# Fitting an antibody Fv to a hydrophobic face of a DUF4166 protein

This site on a DUF4166 domain-containing protein from Xanthomonadales is mostly hydrocarbon. Loops rich in proline, leucine and phenylalanine lie beside a helix bearing two arginines. A binder has to cover an uneven, greasy surface while leaving charged groups and exposed backbone with hydrogen-bond partners or access to water.

Nothing here is measured: all structures are predicted, and each effect is judged by a computed score for the interface.

Target: MLQALHRSGGALGGQVALSTGTGPAGYIGRRLARRLGIPIDRARRGFRVDIVHDAETMQWRRRFDDGSELISVFRPVGRYPDGHWLESTGPARMKLAVELDDGGWRWRLRGVEVRGVPLPLFLFPRTDAYKRIEDGGRYRFAVAFSLFPFGELLRYEGALHAVPADAAVTDERVAS

Starting Fv: VH: EVTLKESGPALVKPTQTLTLTCTFSGFSLNTENVGVGWIRQPPGKALEWLANIYKNDVKFYNPSLKNRLTISKDTSKNQVVLTMTNMDPVDTATYYCARLLKISIDVWGQGTMVTVSS VL: DIQMTQSPSSLSASVGDRVTITCLASEDIFIYLAWYQQKPGKAPKLLIYAVVHLQSGVPSRFSGSGSGTDYTLTISSLQPEDFATYYCQQNLPPYWTFGGGTKVEIK

This is the structural model for those sequences.
């Protein structure tokens, strides 16, 4: 179902809640959101993920209801059980591992490479991405970014469901 | 209290190798997020970064000086050593060691003046 | 290699003046910017890191701002102890670069 979307492509859609930290964490969180193309001027947004596969990669095209877009390219490396994923987002190349957690899974950052140089993880915002499948086939997720000593900088989370591949992004719940 | 102190020769002849030792207290290089760096300042001029060292021997060097610099540590003695080869009079500067805490240089040593002349 | 262009190289100001120092990075450095103060004959002292975060013990008259390639240190009301040289520094791994410095002198 959701794994078939990852294998064959497709789309997920729904609503996302967005938040930043406060004080300095909020300032950094807004800078990070701007850099990633995540529109945090509203606490809730329509959100769509288009998953496109080719022979070597899986592309996630994240779109918000204001037209903002974030594209990530995932390339699998190695074989089960010792394999991992490489994510390319902007100029950064990230090594990711999957950990099972309480009926779901987390994507954990294991390495970062910038311009061909592997770098210590503690110099970058830590990413924590939790995902699980809920009853009725909903895809629940949470993505949070944090940096010591500021704590949580930016979070977006929600529940998504499969949608037709060309469906437009909709704001199913407008906070007004 | 965190402190760092630089030690080494005050005078070095051209072409010789400079060796500087940073002796520190109040922290350990066995801790994540903590490192030691070297920065120099020629008299009347700007600061110039030289090298960093972190836990697990992670090291970064100024690319313009990379072939002349070596940084190492002795965690049991709370020491970091900088070696710079082929010294020249333009390398005359105050040399600082400093604590690196994540994305900042938060504590500096007092510095040691090194003069390179015949 | 990321270049940091700091301006002005010097300025003269009176106690109570608002002082602004600018750094331009040759490429986007995100949040990896710090500011240091150095008095004659002394080691530098950290003022601000992560663009906006005041180091413990630094007076609130100091503030940092900026984004992308353009960064600013502001002293809202200059005090006698603030006459010093100020350096910006980018610390986007793996290589670090200081600006050329700004000397703040008494008018």
């Amino acid at each position: 179902m959701l794994q078939a979307l990852h294998r064959s492509g497709g789309a997920l859609g729904g609503q996302v809640a967005l938040s930043t930290g406060t004080g300095p964490a909020g300032y950094i969180g807004r800078r990070l959101a701007r850099r990633l193309g995540i529109p945090i001027d509203r606490a809730r947004r329509g959100f769509r993920v288009d998953i496109v596969h080719d022979a070597e990669t899986m592309q996630w095209r994240r779109r918000f209801d204001d037209g903002s877009e974030l594209i990530s390219v995932f390339r699998p490396v190695g074989r089960y059980p010792d394999g991992h994923w490489l994510e390319s987002t902007g100029p950064a190349r990230m090594k990711l591992a999957v950990e099972l957690d309480d009926g779901g899974w987390r994507w954990r950052l294991r390495g970062v490479e910038v311009r061909g140089v592997p770098l210590p993880l503690f110099l970058f915002p830590r990413t924590d991405a939790y995902k699980r499948i809920e009853d009725g086939g909903r895809y629940r997720f949470a993505v949070a970014f944090s940096l010591f000593p500021f704590g949580e900088l930016l979070r977006y989370e929600g529940a998504l469901h499969a949608v037709p591949a060309d469906a437009a992004v909709t704001d199913e719940r407008v906070a007004s | 209290e965190v402190t760092l102190k630089e030690s080494g020769p005050a005078l070095v002849k051209p072409t010789q190798t400079l060796t500087l030792t940073c002796t520190f207290s109040g922290f350990s290089l066995n801790t994540e997020n903590v490192g030691v760096g070297w920065i120099r300042q020629p008299p009347g001029k700007a600061l110039e970064w030289l090298a960093n060292i972190y836990k697990n021997d992670v090291k970064f060097y100024n690319p313009s000086l990379k072939n002349r610099l070596t940084i190492s540590k002795d965690t049991s003695k709370n020491q970091v050593v900088l070696t710079m080869t082929n010294m020249d009079p333009v390398d005359t500067a105050t040399y600082y060691c400093a604590r690196l805490l994540k994305i900042s240089i938060d504590v500096w040593g007092q510095g040691t003046m090194v003069t390179v002349s015949s | 290699d990321i270049q940091m262009t700091q301006s002005p190289s010097s300025l003269s100001a009176s106690v109570g003046d608002r002082v602004t120092i600018t750094c331009l990075a040759s490429e986007d450095i995100f949040i990896y910017l710090a500011w240091y103060q150095q008095k004659p004959g002394k080691a530098p002292k950290l003022l601000i890191y992560a663009v906006v975060h005041l180091q413990s013990g630094v007076p609130s008259r100091f503030s940092g701002s900026g984004s992308g390639t353009d960064y600013t240190l502001t002293i809202s009301s200059l005090q006698p102890e603030d006459f010093a040289t100020y350096y910006c520094q980018q610390n986007l791994p793996p290589y670090w670069t200081f600006g050329g410095g700004t000397k703040v002198e008494i008018k």

Numbering is sequential along each chain rather than by an antibody scheme. Binder residues are marked VH or VL, and unmarked residues belong to the target. Each variant is compared with its parent, the best design up to that point.

## VH N33->Y and VL H53->A

VH N33 in CDR-H1 rests against target F122, and VL H53 in CDR-L2 against F150. With the two replacements, predicted affinity rises, and this variant becomes the parent.

Both positions keep their partners. VH F60 and VH I103 now reach L123 and VL V52 reaches P24, while VL P94 loses L119. Tyrosine plausibly covers a phenyl ring better than a small amide does, though either replacement could supply the gain.

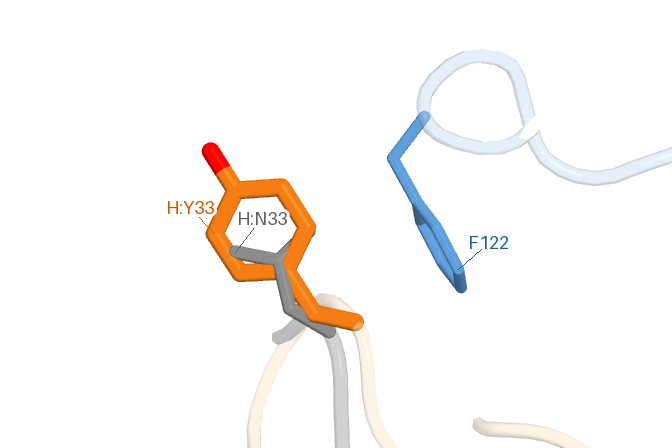
VH N33->Y beside target F122, with the old side chain gray, the new one orange and the target blue. Each close-up shows one of several predicted models, with close polar atoms joined by dashes; the discussion ignores those that don't recur across predictions.

## VH Y54->F and VH N56->D

In CDR-H2, VH Y54 lies on P120 and F122, while VH N56 has no lasting target contact. Predicted binding is essentially unchanged, so the parent stays.

Phenylalanine makes the same contacts, and the aspartate finds no partner. The tyrosine hydroxyl appears dispensable here.

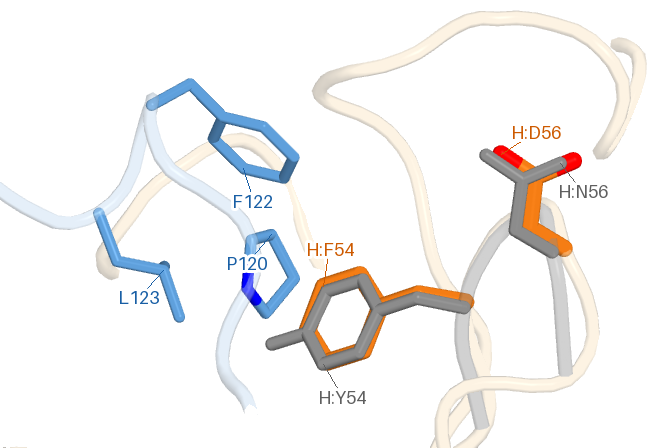
VH Y54->F and VH N56->D with target P120, F122 and L123.

## VH Y33->A, VL F30->E and VL P94->F

VH Y33 covers F122. VL F30 in CDR-L1 lies across R31, L32 and R35, with a backbone hydrogen bond to R31, and VL P94 in CDR-L3 meets V114 and V117. The variant is predicted to bind far worse.

No reliable complex emerges, so contacts cannot explain the loss. Removing two rings probably costs nonpolar coverage, which glutamate cannot restore even beside arginines.

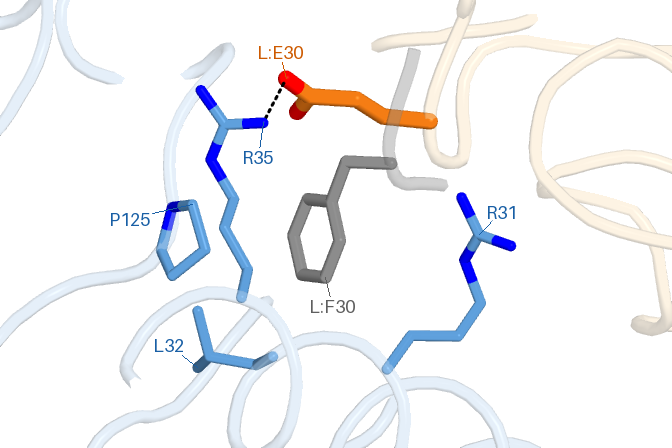
VL F30->E with target R31, L32, R35 and P125.

## VL I31->W, VL Y49->V and VL V52->I

VL I31 touches I28, framework residue VL Y49 touches F150, and VL V52 sits against P24 and Y27. Predicted affinity falls sharply.

The Fv's placement becomes uncertain. Crowding at the helix and loss of the ring beside F150 are both possible causes.

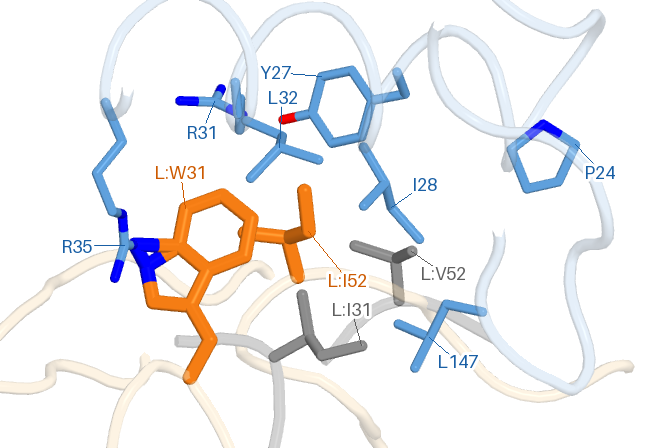
VL I31->W and VL V52->I near target P24, Y27, I28 and L147.

## VH Y33->F, VH Y54->E and VL Y32->R

Both VH tyrosines contact F122, with VH Y54 also on P120. VL Y32 hydrogen-bonds to the backbone of L123. By the score, this combination is much inferior.

There is no trustworthy geometry to inspect. Two new charges near a hydrophobic patch would be costly to strip of water, which makes them likelier causes than the conservative VH Y33->F.

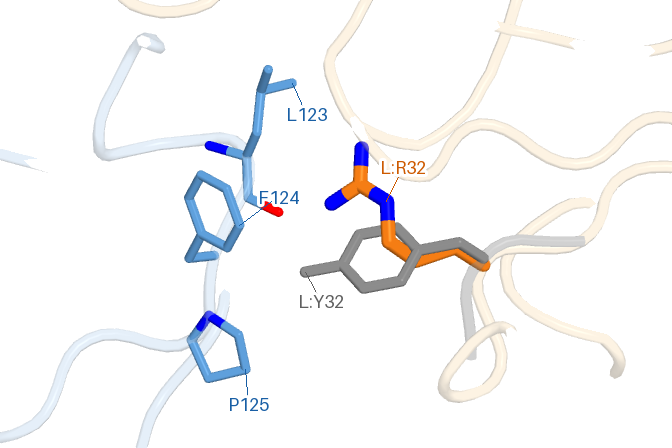
VL Y32->R, overlaid on the parent's pose, with target L123, F124 and P125.

## VH Y33->W, VH I103->W and VL P94->D

In the parent, VH Y33 meets F122, VH I103 in CDR-H3 meets L123, and VL P94 meets V114 and V117. Predicted binding is much weaker after the replacements.

VH W33 retains F122, while VH W103 shifts to L147 and hydrogen-bonds to the F148 backbone. VL D94 forms a salt bridge with R115, and VL P93 loses L119. The new polar bonds may not repay the disturbed nonpolar fit around CDR-L3.

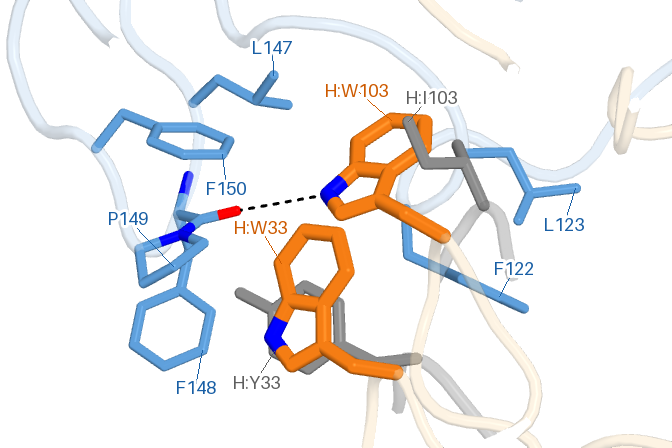
VH I103->W and VH Y33->W with target F122, L123, L147 and F148.

## VH Y33->F and VL I31->F

VH Y33 sits on F122 and VL I31 on I28. The variant is about level with the parent by the score and is not carried forward.

VH F33 keeps F122, VL F31 adds P125 and L147, and VL E27 pairs with R115. However, R31 loses its hydrogen bonds with VL F30, VL G66 and VL Y71. Wider packing seems to be offset by that loss.

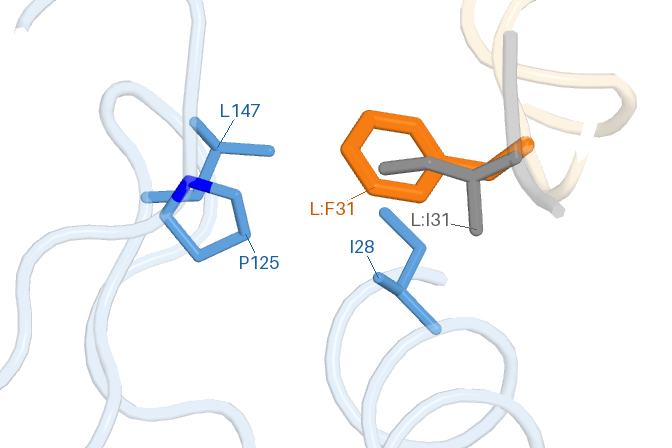
VL I31->F with target I28, P125 and L147.

## VH Y54->M, VL D28->T and VL Y95->F

VH Y54 spans P120 and F122, VL D28 forms a salt bridge with R35, and VL Y95 only grazes R115 and V117. Predicted affinity falls.

VH M54 keeps only F122, VL T28 scarcely reaches R35, and VL F95 has no stable partner. VH I103 loses L123, and VL S67 and VL Y71 lose R31. A new salt bridge from VL E27 to R115 apparently cannot make up for these losses.

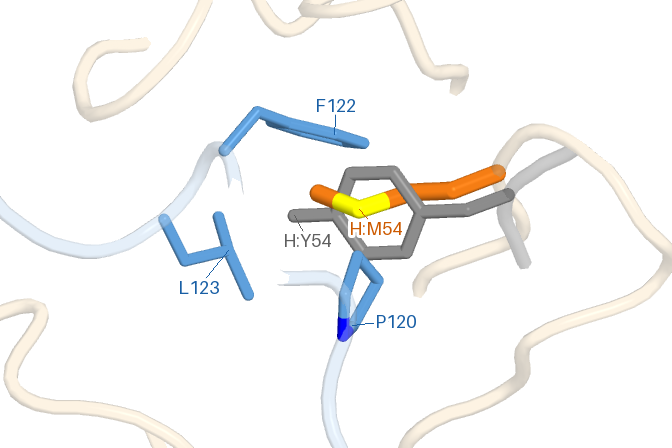
VH Y54->M with target P120, F122 and L123.

## VH I103->M and VL V51->Y

VH I103 contacts L123, and VL V51 in CDR-L2 leans on Y27. This variant is predicted to bind better and takes over as parent.

VH M103 moves to L147, and VL Y51 hydrogen-bonds to the Y27 backbone. VH Y33 gains F148 as VH K102 loses it, and VL P94 regains L119. VL G66 gives up its bond to Y27, and VL S67 its contact with R31. Tyrosine may help by offering the helix a polar group that valine lacks, but its share of the gain is not isolated.

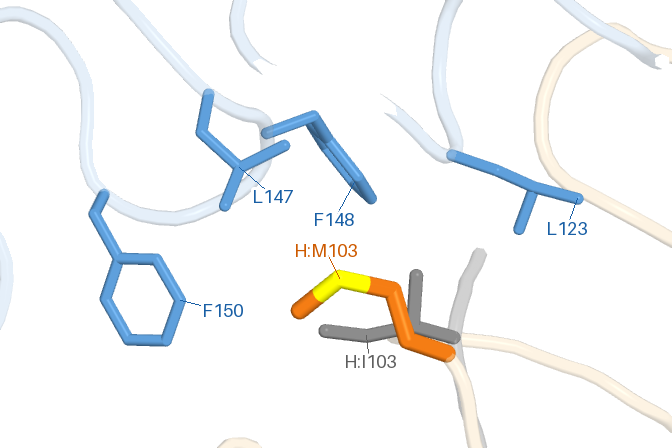
VH I103->M with target L123, L147, F148 and F150.

## VH Y33->V, VL F30->Q and VL P93->L

VH Y33 now bridges F122 and F148, VL F30 covers R31, L32 and R35, and VL P93 nestles among L119, L123 and F124. The result is far inferior by the score.

The prediction settles on no dependable arrangement. Losing two aromatic surfaces and a loop-stiffening proline could loosen three parts of the interface at once.

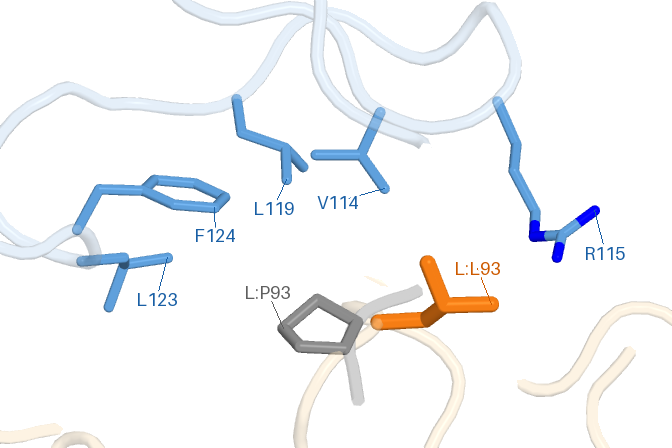
VL P93->L with target L119, L123 and F124.

## VH V58->M, VL F30->R and VL P94->Y

VH V58 in CDR-H2 touches P120, VL F30 lies along R31, L32 and R35, and VL P94 touches V114 and L119. Predicted binding is far weaker.

The modelled complex is too uncertain to assign contacts. Arginine might be repelled by R31 and R35, and tyrosine might not fit the proline's space.

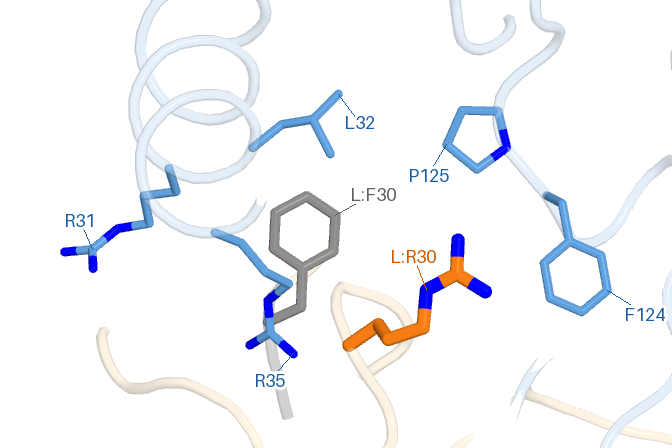
VL F30->R with target R31, L32 and R35.

## VH K102->L, VL I31->W and VL V52->N

VH K102 in CDR-H3 rests on P149, VL I31 on I28, and VL V52 on P24, Y27 and I28. Predicted affinity falls steeply.

Again, no binding mode is credible. Both variants with VL W31 fare badly while the one with VL F31 holds level, suggesting a size limit. Both also alter VL V52, however, so the cause stays open.

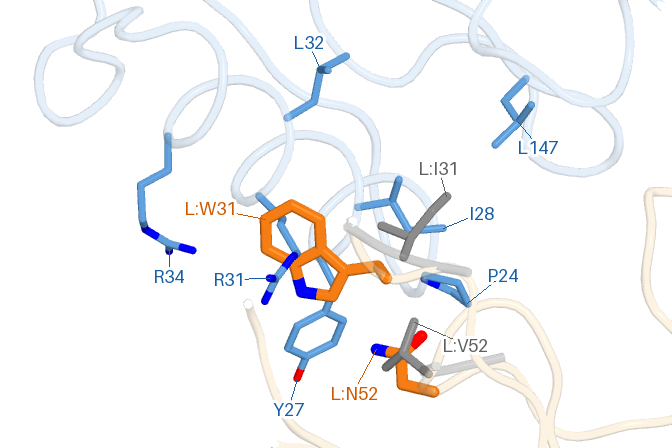
VL I31->W and VL V52->N, overlaid on the parent's pose, with target P24, Y27 and I28.

## VH Y54->I, VH V58->F and VL F30->Q

VH Y54 contacts P120 and F122, VH V58 contacts P120, and VL F30 spans R31, L32 and R35. The variant is predicted to bind much worse.

VH I54 keeps both partners, and VH F58 adds L119 as VL P94 loses it. VL Y71 engages R31. VL Q30 has a backbone hydrogen bond to R31 but packs only against R35. Reduced coverage of the helix is a plausible cause, consistent with every variant lacking VL F30, though none changes it alone.

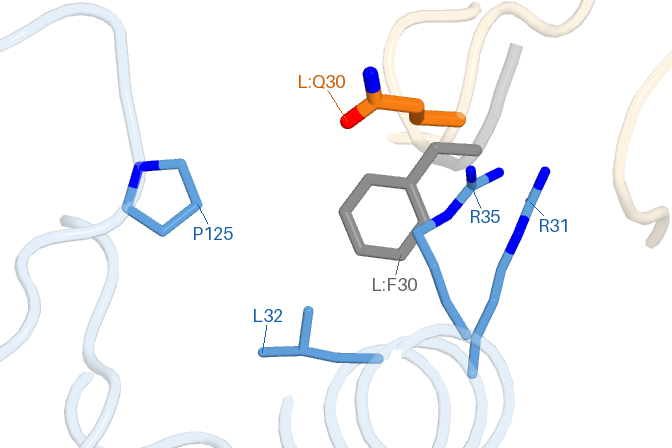
VL F30->Q with target R31, L32, R35 and P125.

## VH V58->E, VH K102->G and VH M103->I

These three VH residues touch P120, P149 and L147, respectively. Predicted binding is stronger, and all three replacements pass into the new parent.

VH E58 still meets P120, VH G102 only brushes F122, L123 and F148, and VH I103 returns to L123. VH Y54 also gains L123 and VL Y71 hydrogen-bonds to R31, while VL V52 loses Y27. Removing a long, charged lysine may let CDR-H3 settle against the hydrophobic patch, although the three effects cannot be separated.

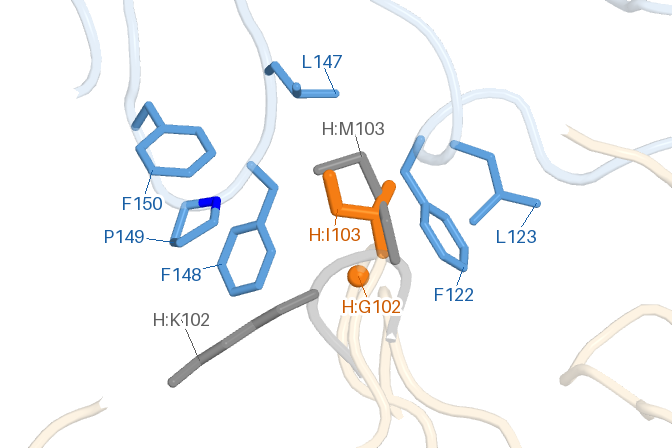
VH M103->I and VH K102->G with target F122, L123, L147, F148 and P149.

## VL Y32->W and VL Y51->G

Both tyrosines hydrogen-bond to target backbone, VL Y32 at L123 and VL Y51 at Y27, and the latter also leans on R31. The pair of replacements is markedly inferior by the score, so the parent stands.

VL W32 lies against P125 and L147 without the hydrogen bond, and VL G51 makes no persistent contact. Neighbours pick up Y27 and I28 but lose P24 and two backbone hydrogen bonds to R31. The new contacts probably cannot replace those polar anchors.

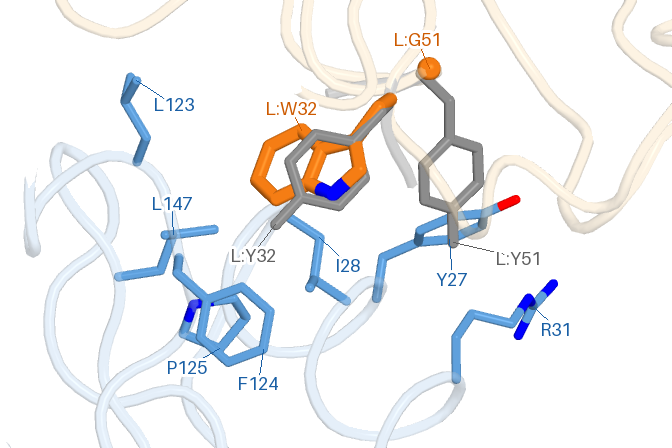
VL Y32->W and VL Y51->G with target Y27, R31, L123, P125 and L147.

## The resulting Fv and what the target wants

The best design overall carries VH N33->Y, VH V58->E, VH K102->G, VL V51->Y and VL H53->A. It is predicted to bind far better than the start, and its interface is modelled with confidence.

Final Fv: VH: EVTLKESGPALVKPTQTLTLTCTFSGFSLNTEYVGVGWIRQPPGKALEWLANIYKNDEKFYNPSLKNRLTISKDTSKNQVVLTMTNMDPVDTATYYCARLLGISIDVWGQGTMVTVSS VL: DIQMTQSPSSLSASVGDRVTITCLASEDIFIYLAWYQQKPGKAPKLLIYAYVALQSGVPSRFSGSGSGTDYTLTISSLQPEDFATYYCQQNLPPYWTFGGGTKVEIK

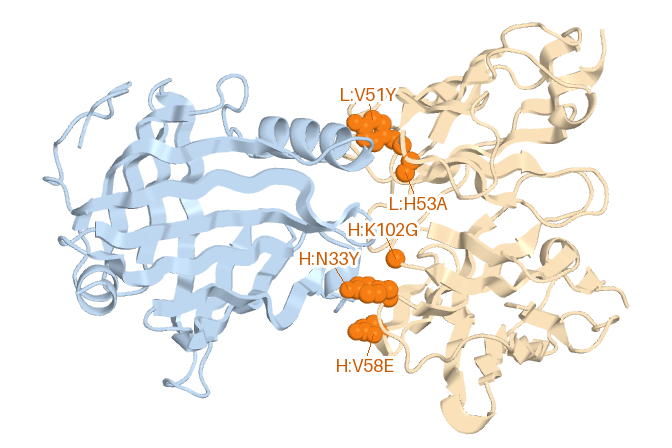
The final complex, with the target pale blue, the binder pale orange and side chains that differ from the start as orange spheres.

Over P120, F122, L123 and F148, the predictions favor aromatic rings at VH 33 and VH 54, where tyrosine and phenylalanine appear comparable. VH F60, VH L101 and VH I103 complete that hydrophobic cover, with glycine tolerated at VH 102 and glutamate at VH 58. Compact prolines at VL 93 and VL 94 suit the surface around V114, L119 and F124. VL Y49 and alanines at VL 50 and VL 53 meet F150.

Along the arginine-bearing helix, the favored arrangement has phenylalanine at VL 30, moderately sized hydrophobic residues at VL 31 and VL 52, and aspartate at VL 28 facing R35. Framework residues VL G66 and VL Y71 hydrogen-bond to R31, while tyrosines at VL 32 and VL 51 bond to target backbone.

Because replacements always come in groups, each preference is an inference. The predictions disfavor variants with polar or charged residues at VL 30, tryptophan at VL 31, a nonaromatic residue at VH 33 or VH 54, or the loss of either CDR-L3 proline or the backbone-bonding tyrosines.